The starting design was an 82-residue minibinder modelled against a DUF1508 domain-containing protein from Bacteroidota. It sat with its second and third helices against a patch of target loops, a short helical stretch and neighboring strands.

Target sequence: MKKPTYTIIEHEDGFNLRLLNENDELILGSTNYTTFKECEKFLATLKVHMCFQTNFCRTKNAKGKFGFEIRTCWDDLIAISNQYETRNEREEAMLEAFDSNKKAVFIYGKHPIQKPISLMHCA

Starting binder sequence: NKLRRVMRLIRRIMKLVKGLDPSEAELVRIRIKKALRVLRRSNDRDEALRDVARDLRAILRFVRKKLGIPPSEEEEEEEEED

This is the structural model for those sequences.
Amino acid sequence: MKKPTYTIIEHEDGFNLRLLNENDELILGSTNYTTFKECEKFLATLKVHMCFQTNFCRTKNAKGKFGFEIRTCWDDLIAISNQYETRNEREEAMLEAFDSNKKAVFIYGKHPIQKPISLMHCA
Amino acid sequence: NKLRRVMRLIRRIMKLVKGLDPSEAELVRIRIKKALRVLRRSNDRDEALRDVARDLRAILRFVRKKLGIPPSEEEEEEEEED
Repeated sequence: MKKPTYTIIEHEDGFNLRLLNENDELILGSTNYTTFKECEKFLATLKVHMCFQTNFCRTKNAKGKFGFEIRTCWDDLIAISNQYETRNEREEAMLEAFDSNKKAVFIYGKHPIQKPISLMHCA
Repeated sequence: NKLRRVMRLIRRIMKLVKGLDPSEAELVRIRIKKALRVLRRSNDRDEALRDVARDLRAILRFVRKKLGIPPSEEEEEEEEED
């Protein structure tokens, strides 16, 4: 049975954490870290912050799409969700993120998913 | 009444926070302040109260665990209000 996963993706500007659901679909991505080790160490911190519903900050982008951000109790941005066409889809994704965070296993990717990092452009 | 439940949770947490070490107590206070800020800023009060209540219950569980206090029947009943 496949579980949600956290993985680290390398890109030109560094490394970030990605939370993927059981279908390998992106739920959210963290902010960027300079090294793999900094990014890896941040996983425990991200998981703790995602235990709080009030750290899930709802957003609407310039195109009218719905999303959410993970912000610390000091309001520092630490992760950005995928974007959704409807408010209900965003709300479902927030619940999915909260539950997936509890179940997720960390995978050291030898073959990270090399997609354009659109979440980094939205940050 | 969701607001009454939020206030009751805050009172319970604040009674227990005195037993935590100073750094943990301060973090708990910061998290409560964040939750109240979310409630104040929200355009959907019922949605915000649900989010805040869930977080306050999680904070109460954390504080009880740190202090070695088992949950009570009243606190279990409040968790059913999701």

On binder helix 2, Leu27 and Ile30 rested on target Trp74, while Ile30, Arg31 and Lys34 gathered around target Cys73. Binder Lys34 and Arg37 paired with target Asp75, and binder Val38 met target Thr54. On helix 3, binder Asp55 lay against target Phe52, Gln53 and Thr54, binder Ile59 touched Phe52, and binder Glu47 and Asp51 formed salt bridges with target Arg58.

All structures and binding effects described here were computed, and experiments might tell a different story. Each mutant was made from, and compared with, the best design at that point, called the parent.

## Mutant 1: p.Arg31Gln

The calculation strongly disfavored p.Arg31Gln. Binder Arg31, in helix 2, had lain against target Phe52 and Cys73, and with glutamine no reliable complex emerged. Arginine's long side chain may have been needed to span those two loop residues.

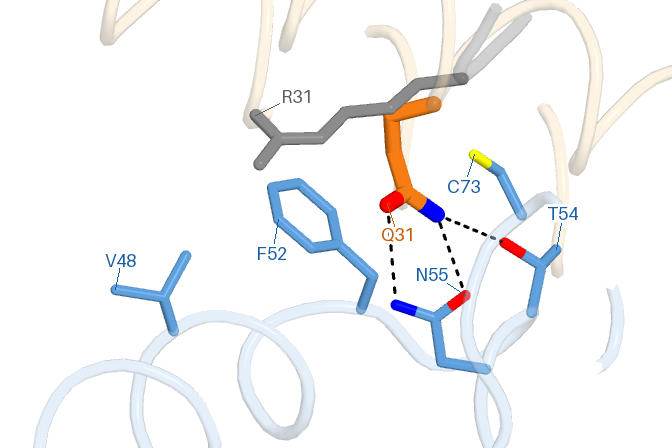
Binder p.Arg31Gln near target Phe52, Asn55 and Cys73, with the old side chain gray, the new one orange and target residues blue. Dashes in these pictures mark polar contacts in a single prediction; the description keeps to bonds found in a majority of the models.

## Mutant 2: p.Lys34Glu

With p.Lys34Glu, the modelled interface deteriorated sharply. Binder Lys34, in helix 2, had hydrogen-bonded to target Asn55 and the Thr72 backbone, leaned on Cys73 and formed a salt bridge with Asp75. The mutant could not be placed with confidence, plausibly because its new carboxylate would repel that aspartate.

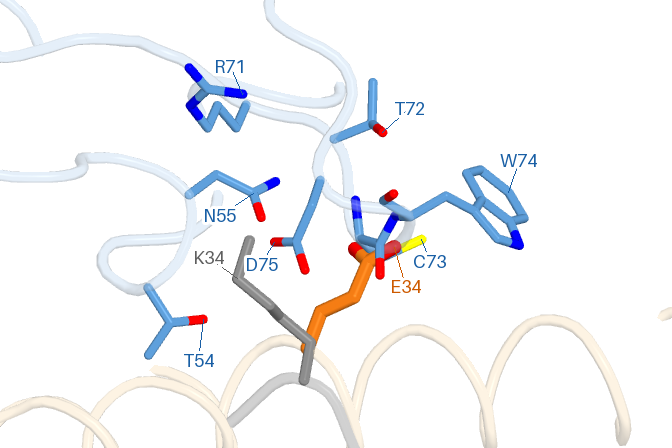
Binder p.Lys34Glu, overlaid on the parent's pose, with target Asn55, Thr72, Cys73 and Asp75.

## Mutant 3: p.Asp44Ser

The substitution p.Asp44Ser was heavily disfavored. Binder Asp44, in the loop before helix 3, had no consistent contact with the target, yet the serine mutant lacked a dependable binding pose. The contacts did not explain this result.

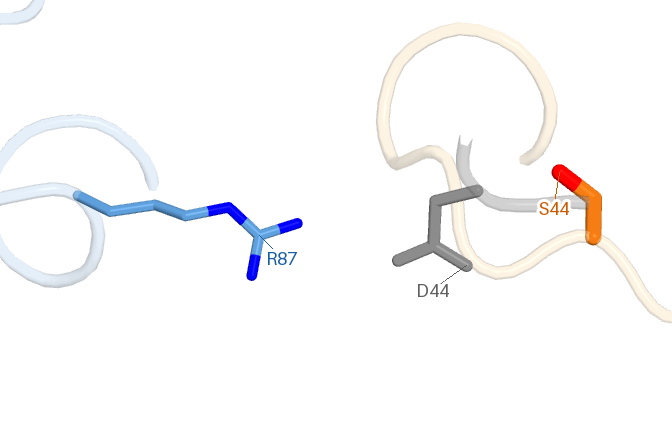
Binder p.Asp44Ser, overlaid on the parent's pose, with target Arg87.

## Mutant 4: p.Asp55Asn

The modelled interface deteriorated greatly under p.Asp55Asn. From helix 3, binder Asp55 had nestled against target Phe52, accepting hydrogen bonds from the backbone of Gln53 and Thr54 and from the Thr54 side chain. Asparagine left the pose uncertain. It is nearly the same size but neutral, with a donor in place of an acceptor, which suggested that this site needed a carboxylate.

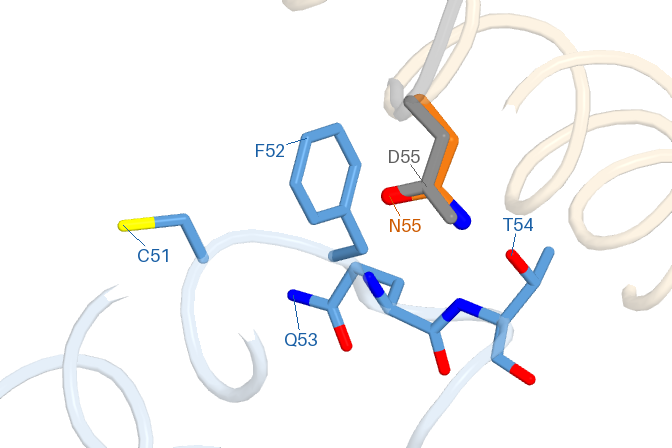
Binder p.Asp55Asn, overlaid on the parent's pose, with target Phe52, Gln53 and Thr54.

## Mutant 5: p.Ile30Pro

The calculation was essentially indifferent to p.Ile30Pro. Proline kept the contacts that binder Ile30 had made from helix 2 with target Cys73 and Trp74, and binder Lys34 gained one with target Thr54. Either nonpolar side chain apparently served, although proline generally strains a helix. The parent kept isoleucine.

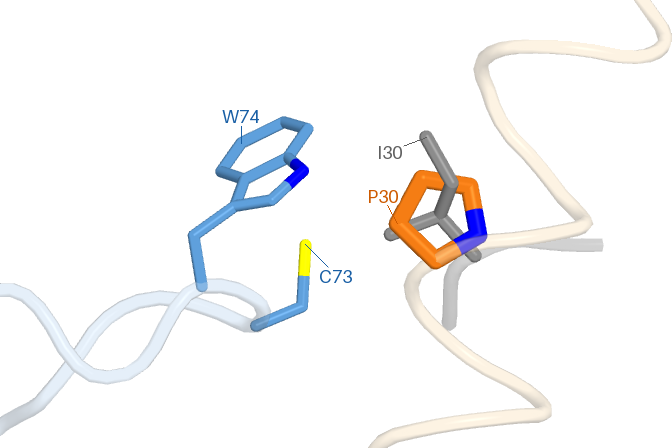
Binder p.Ile30Pro with target Cys73 and Trp74.

## Mutant 6: p.Arg54Ala

With p.Arg54Ala, the modelled interface improved. Binder Arg54, in helix 3, had rested on target Gln53 without a hydrogen bond or salt bridge, and alanine only grazed that residue. The contacts offered no clear reason for the gain, though shedding a flexible, charged side chain and adding a good helix former may have helped. This mutant became the parent.

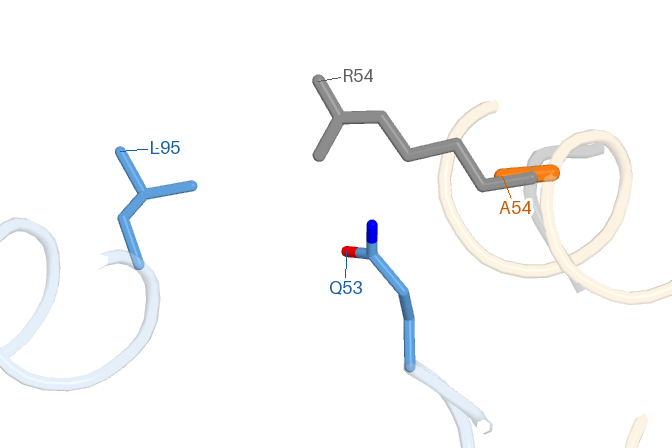
Binder p.Arg54Ala with target Gln53 and Leu95.

## Mutant 7: p.Arg31Gln

On the new parent, p.Arg31Gln was again strongly disfavored. This time a pose was obtained, in which binder Gln31 still touched target Phe52 and hydrogen-bonded to Asn55, but had lost arginine's contact with Cys73. The new bond evidently did not compensate for the loss of arginine's reach or charge.

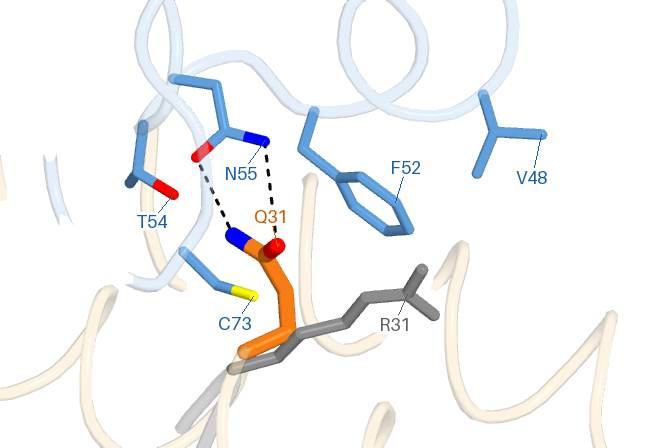
Binder p.Arg31Gln with target Phe52, Thr54, Asn55 and Cys73.

## Mutant 8: p.Val38Ser

A large deterioration of the modelled interface followed p.Val38Ser. Binder Val38, in helix 2, had packed against target Thr54, whereas the serine mutant found no convincing placement. A smaller, polar side chain probably offered the threonine too little nonpolar surface.

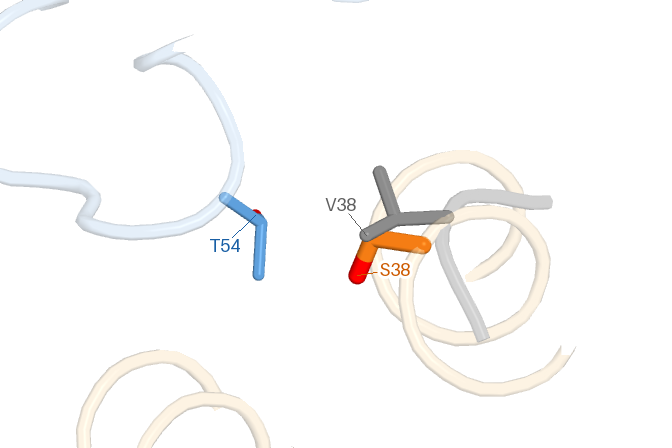
Binder p.Val38Ser with target Thr54.

## Mutant 9: p.Ala35Gln

The calculation disfavored p.Ala35Gln. Binder Ala35, in helix 2, had only brushed target Thr54, while glutamine pressed against it and formed a hydrogen bond. The added contact brought no benefit, perhaps because it crowded a threonine already engaged by binder Val38 and Asp55.

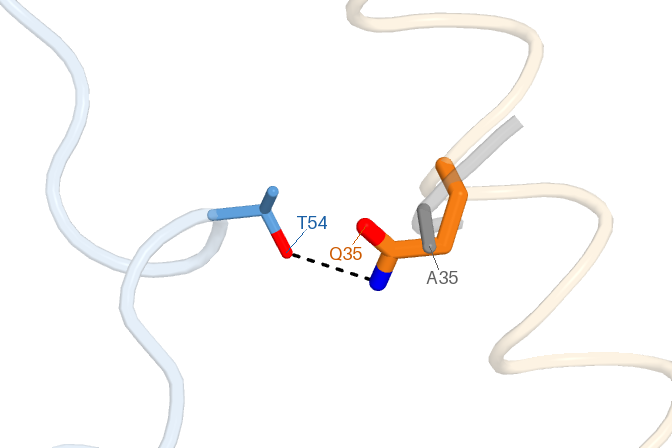
Binder p.Ala35Gln with target Thr54.

## Mutant 10: p.Asp55Gln

The substitution p.Asp55Gln was disfavored by a wide margin. No trustworthy pose remained to replace the one in which binder Asp55 hydrogen-bonded to target Gln53 and Thr54. Glutamine added length as well as removing charge, but the similar result with asparagine pointed to the missing carboxylate as the shared cause.

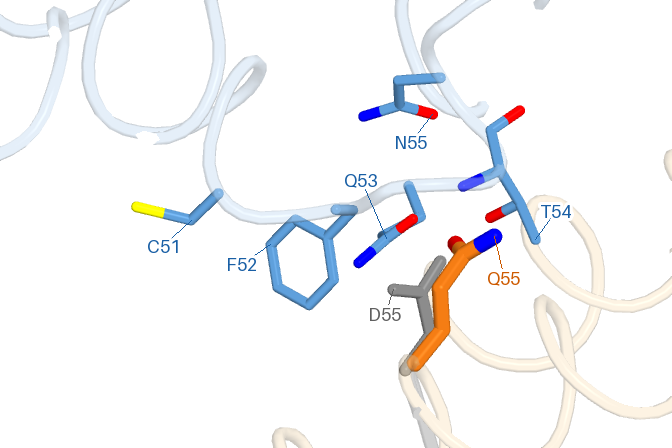
Binder p.Asp55Gln, overlaid on the parent's pose, with target Phe52, Gln53, Thr54 and Asn55.

## Mutant 11: p.Val38Thr

Under p.Val38Thr, the modelled interface deteriorated. Binder Thr38 met target Thr54 as valine had, but binder Lys34, a helical turn away, lost its hydrogen bonds to target Asn55 and the Thr72 backbone. Keeping valine's branched shape may have limited the damage relative to serine, while the hydroxyl still seemed a poor substitute for a methyl.

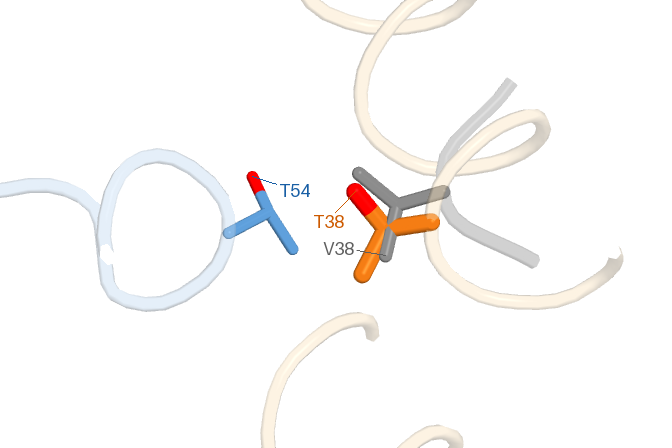
Binder p.Val38Thr with target Thr54.

## Mutant 12: p.Arg37Asn

The calculation came out heavily against p.Arg37Asn. In the starting design, binder Arg37 had reached from helix 2 to the backbone of target Cys73 and formed a salt bridge with Asp75. The mutant had no well-defined pose. Short, neutral asparagine presumably could neither cover that distance nor balance the aspartate's charge.

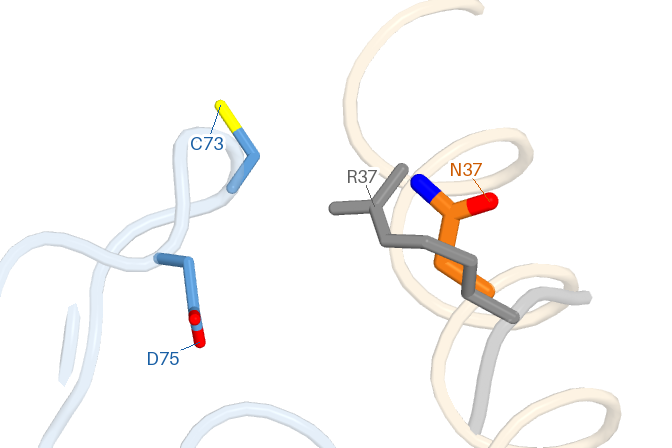
Binder p.Arg37Asn with target Cys73 and Asp75.

## Mutant 13: p.Val38Leu

The modelled interface deteriorated severely with p.Val38Leu. Binder Val38 had fitted against target Thr54, but leucine, though also nonpolar, gave no reliable complex. Together with serine and threonine, this suggested that the position required valine's compact shape as well as its hydrophobicity.

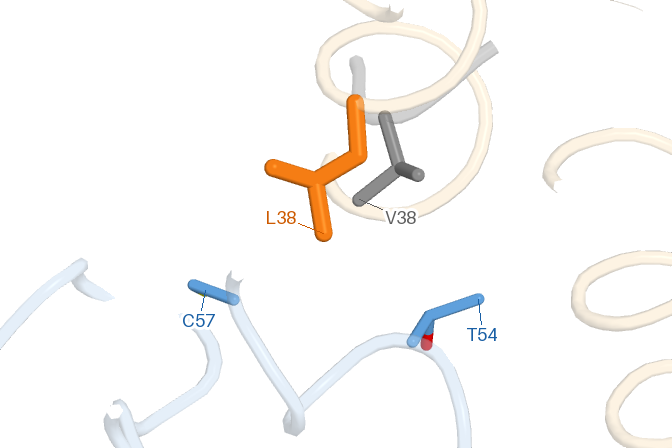
Binder p.Val38Leu with target Thr54 and Cys57.

## Mutant 14: p.Lys34Ile

The substitution p.Lys34Ile was strongly disfavored. Isoleucine could not reproduce the polar bonds from binder Lys34 to target Asn55, Thr72 and Asp75, and the binder's placement became uncertain. Removing the hydrogen-bond donor thus appeared costly even without introducing a negative charge.

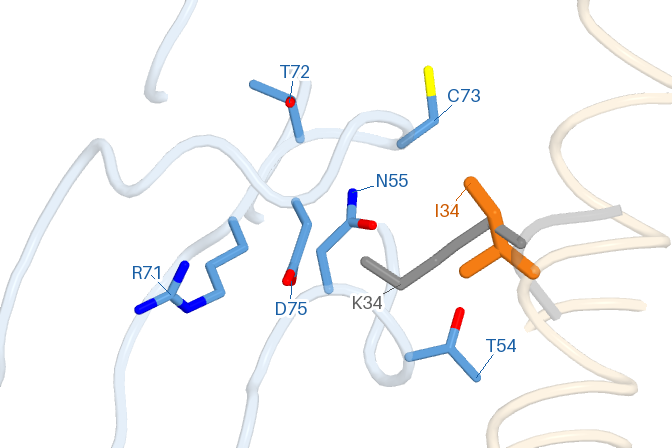
Binder p.Lys34Ile with target Asn55, Thr72, Cys73 and Asp75.

## Mutant 15: p.Asp51Ala

The calculation favored p.Asp51Ala. Binder Asp51, in helix 3, had contacted target Gln53 and paired with target Arg58, whereas alanine just skimmed Gln53 and Thr54. Binder Glu47 also stopped packing on target Arg58 and no longer sat close to the like-charged target Glu91. Relief of that repulsion, or alanine's preference for helices, may have outweighed the lost salt bridge. This mutant became the parent.

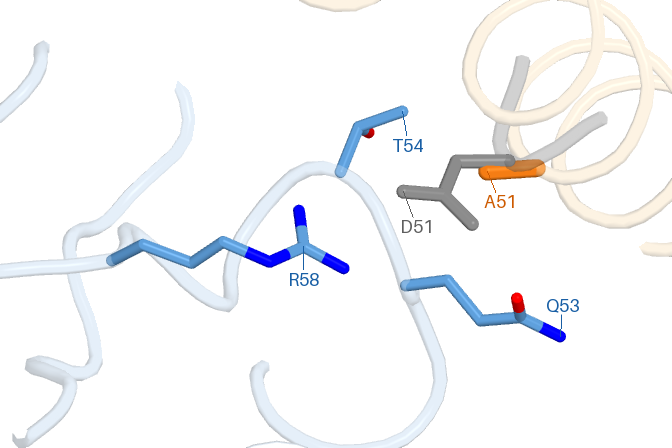
Binder p.Asp51Ala with target Gln53, Thr54 and Arg58.

## Mutant 16: p.Ala58Leu

The modelled interface improved with p.Ala58Leu. Binder Ala58, in helix 3, had scarcely reached target Phe52, while leucine packed against both Phe52 and Cys51. It probably filled spare room and buried more nonpolar surface beside binder Ile59. The substitution was carried into the parent.

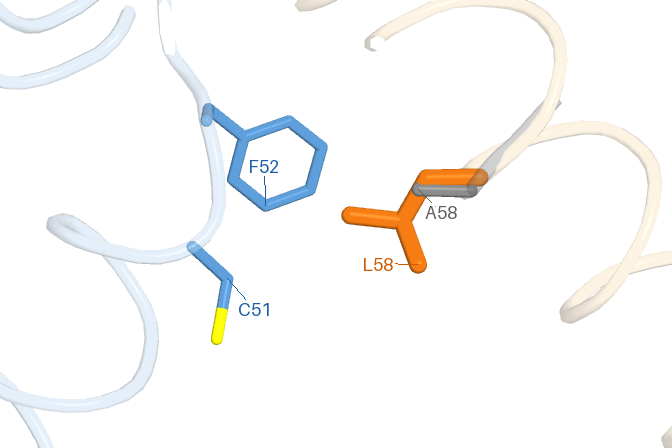
Binder p.Ala58Leu with target Cys51 and Phe52.

## Mutant 17: p.Ala51Asp

The reversion p.Ala51Asp was disfavored. Where binder Ala51 had made only glancing contact, aspartate regained its packing on target Gln53 and its salt bridge with target Arg58. Binder Glu47 also returned to the vicinity of target Glu91. This mirrored the earlier result and supported the inference that the salt bridge cost more than it supplied.

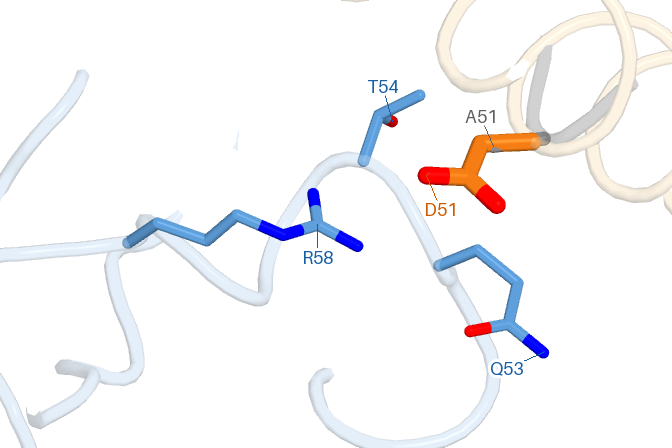
Binder p.Ala51Asp with target Gln53, Thr54 and Arg58.

## Mutant 18: p.Lys34His

With p.Lys34His, the modelled interface neither improved nor deteriorated appreciably. In this parent, binder Lys34 bonded to the target Thr72 backbone and Asp75 and touched Cys73. Histidine kept the Cys73 contact, packed on target Thr54 and hydrogen-bonded instead to the Thr54 backbone and Asn55. Binder Arg37 also lost its salt bridge with target Asp75. The new bonds apparently offset these losses, so a different donor could serve where glutamate and isoleucine had not. Lysine was retained.

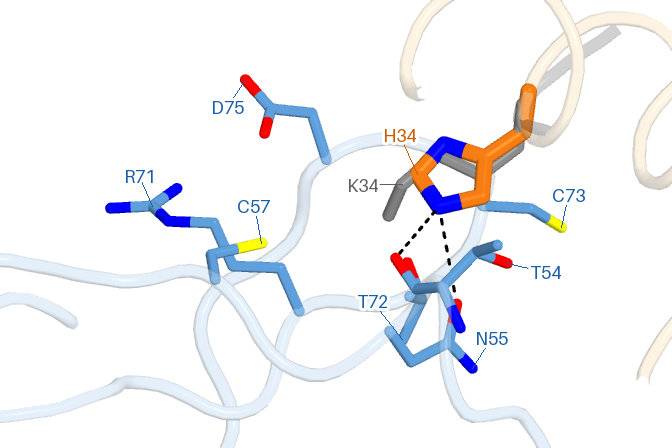
Binder p.Lys34His with target Thr54, Asn55, Thr72, Cys73 and Asp75.

## The resulting design

The best design was mutant 16, carrying p.Asp51Ala + p.Arg54Ala + p.Ala58Leu, all in helix 3. Its interface was predicted with confidence, and the calculation strongly favored it over the starting design.

Final binder sequence: NKLRRVMRLIRRIMKLVKGLDPSEAELVRIRIKKALRVLRRSNDRDEALRAVAADLRLILRFVRKKLGIPPSEEEEEEEEED

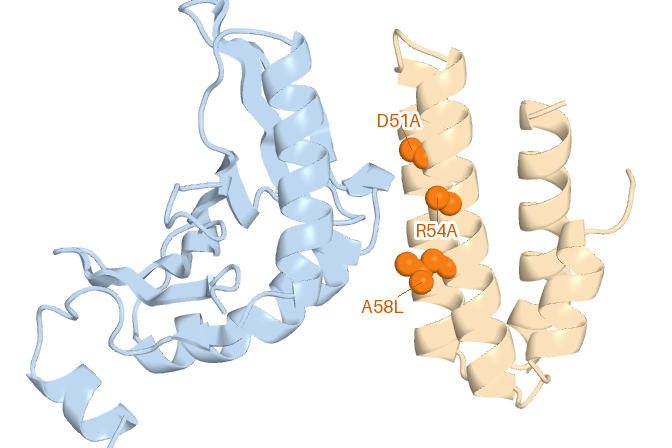
The whole final complex, with the target pale blue, the binder pale orange and the side chains at p.Asp51Ala + p.Arg54Ala + p.Ala58Leu as orange spheres.

The predictions favored a binder with precise polar anchors bordered by nonpolar packing. The anchors were a carboxylate at binder position 55 for target Gln53 and Thr54, arginine at 31 across target Phe52 and Cys73, arginine at 37 toward target Asp75, and a hydrogen-bond donor at 34, either lysine or histidine. For packing, they favored valine at binder position 38 against target Thr54 and leucine at 58 against target Cys51 and Phe52. Binder Leu27, Ile30 and Ile59 completed the cover of target Trp74 and Phe52, although only position 30 was varied. Alanine was preferred at binder positions 35, 51 and 54.

The predictions argued against neutral amides at binder positions 31, 37 and 55, an acidic or purely nonpolar residue at 34, and a polar or larger one at 38. They also favored keeping binder Asp44, despite its lack of steady contact. An extra hydrogen bond from binder position 35 or salt bridge from 51 was best avoided, since each came with a poorer modelled interface.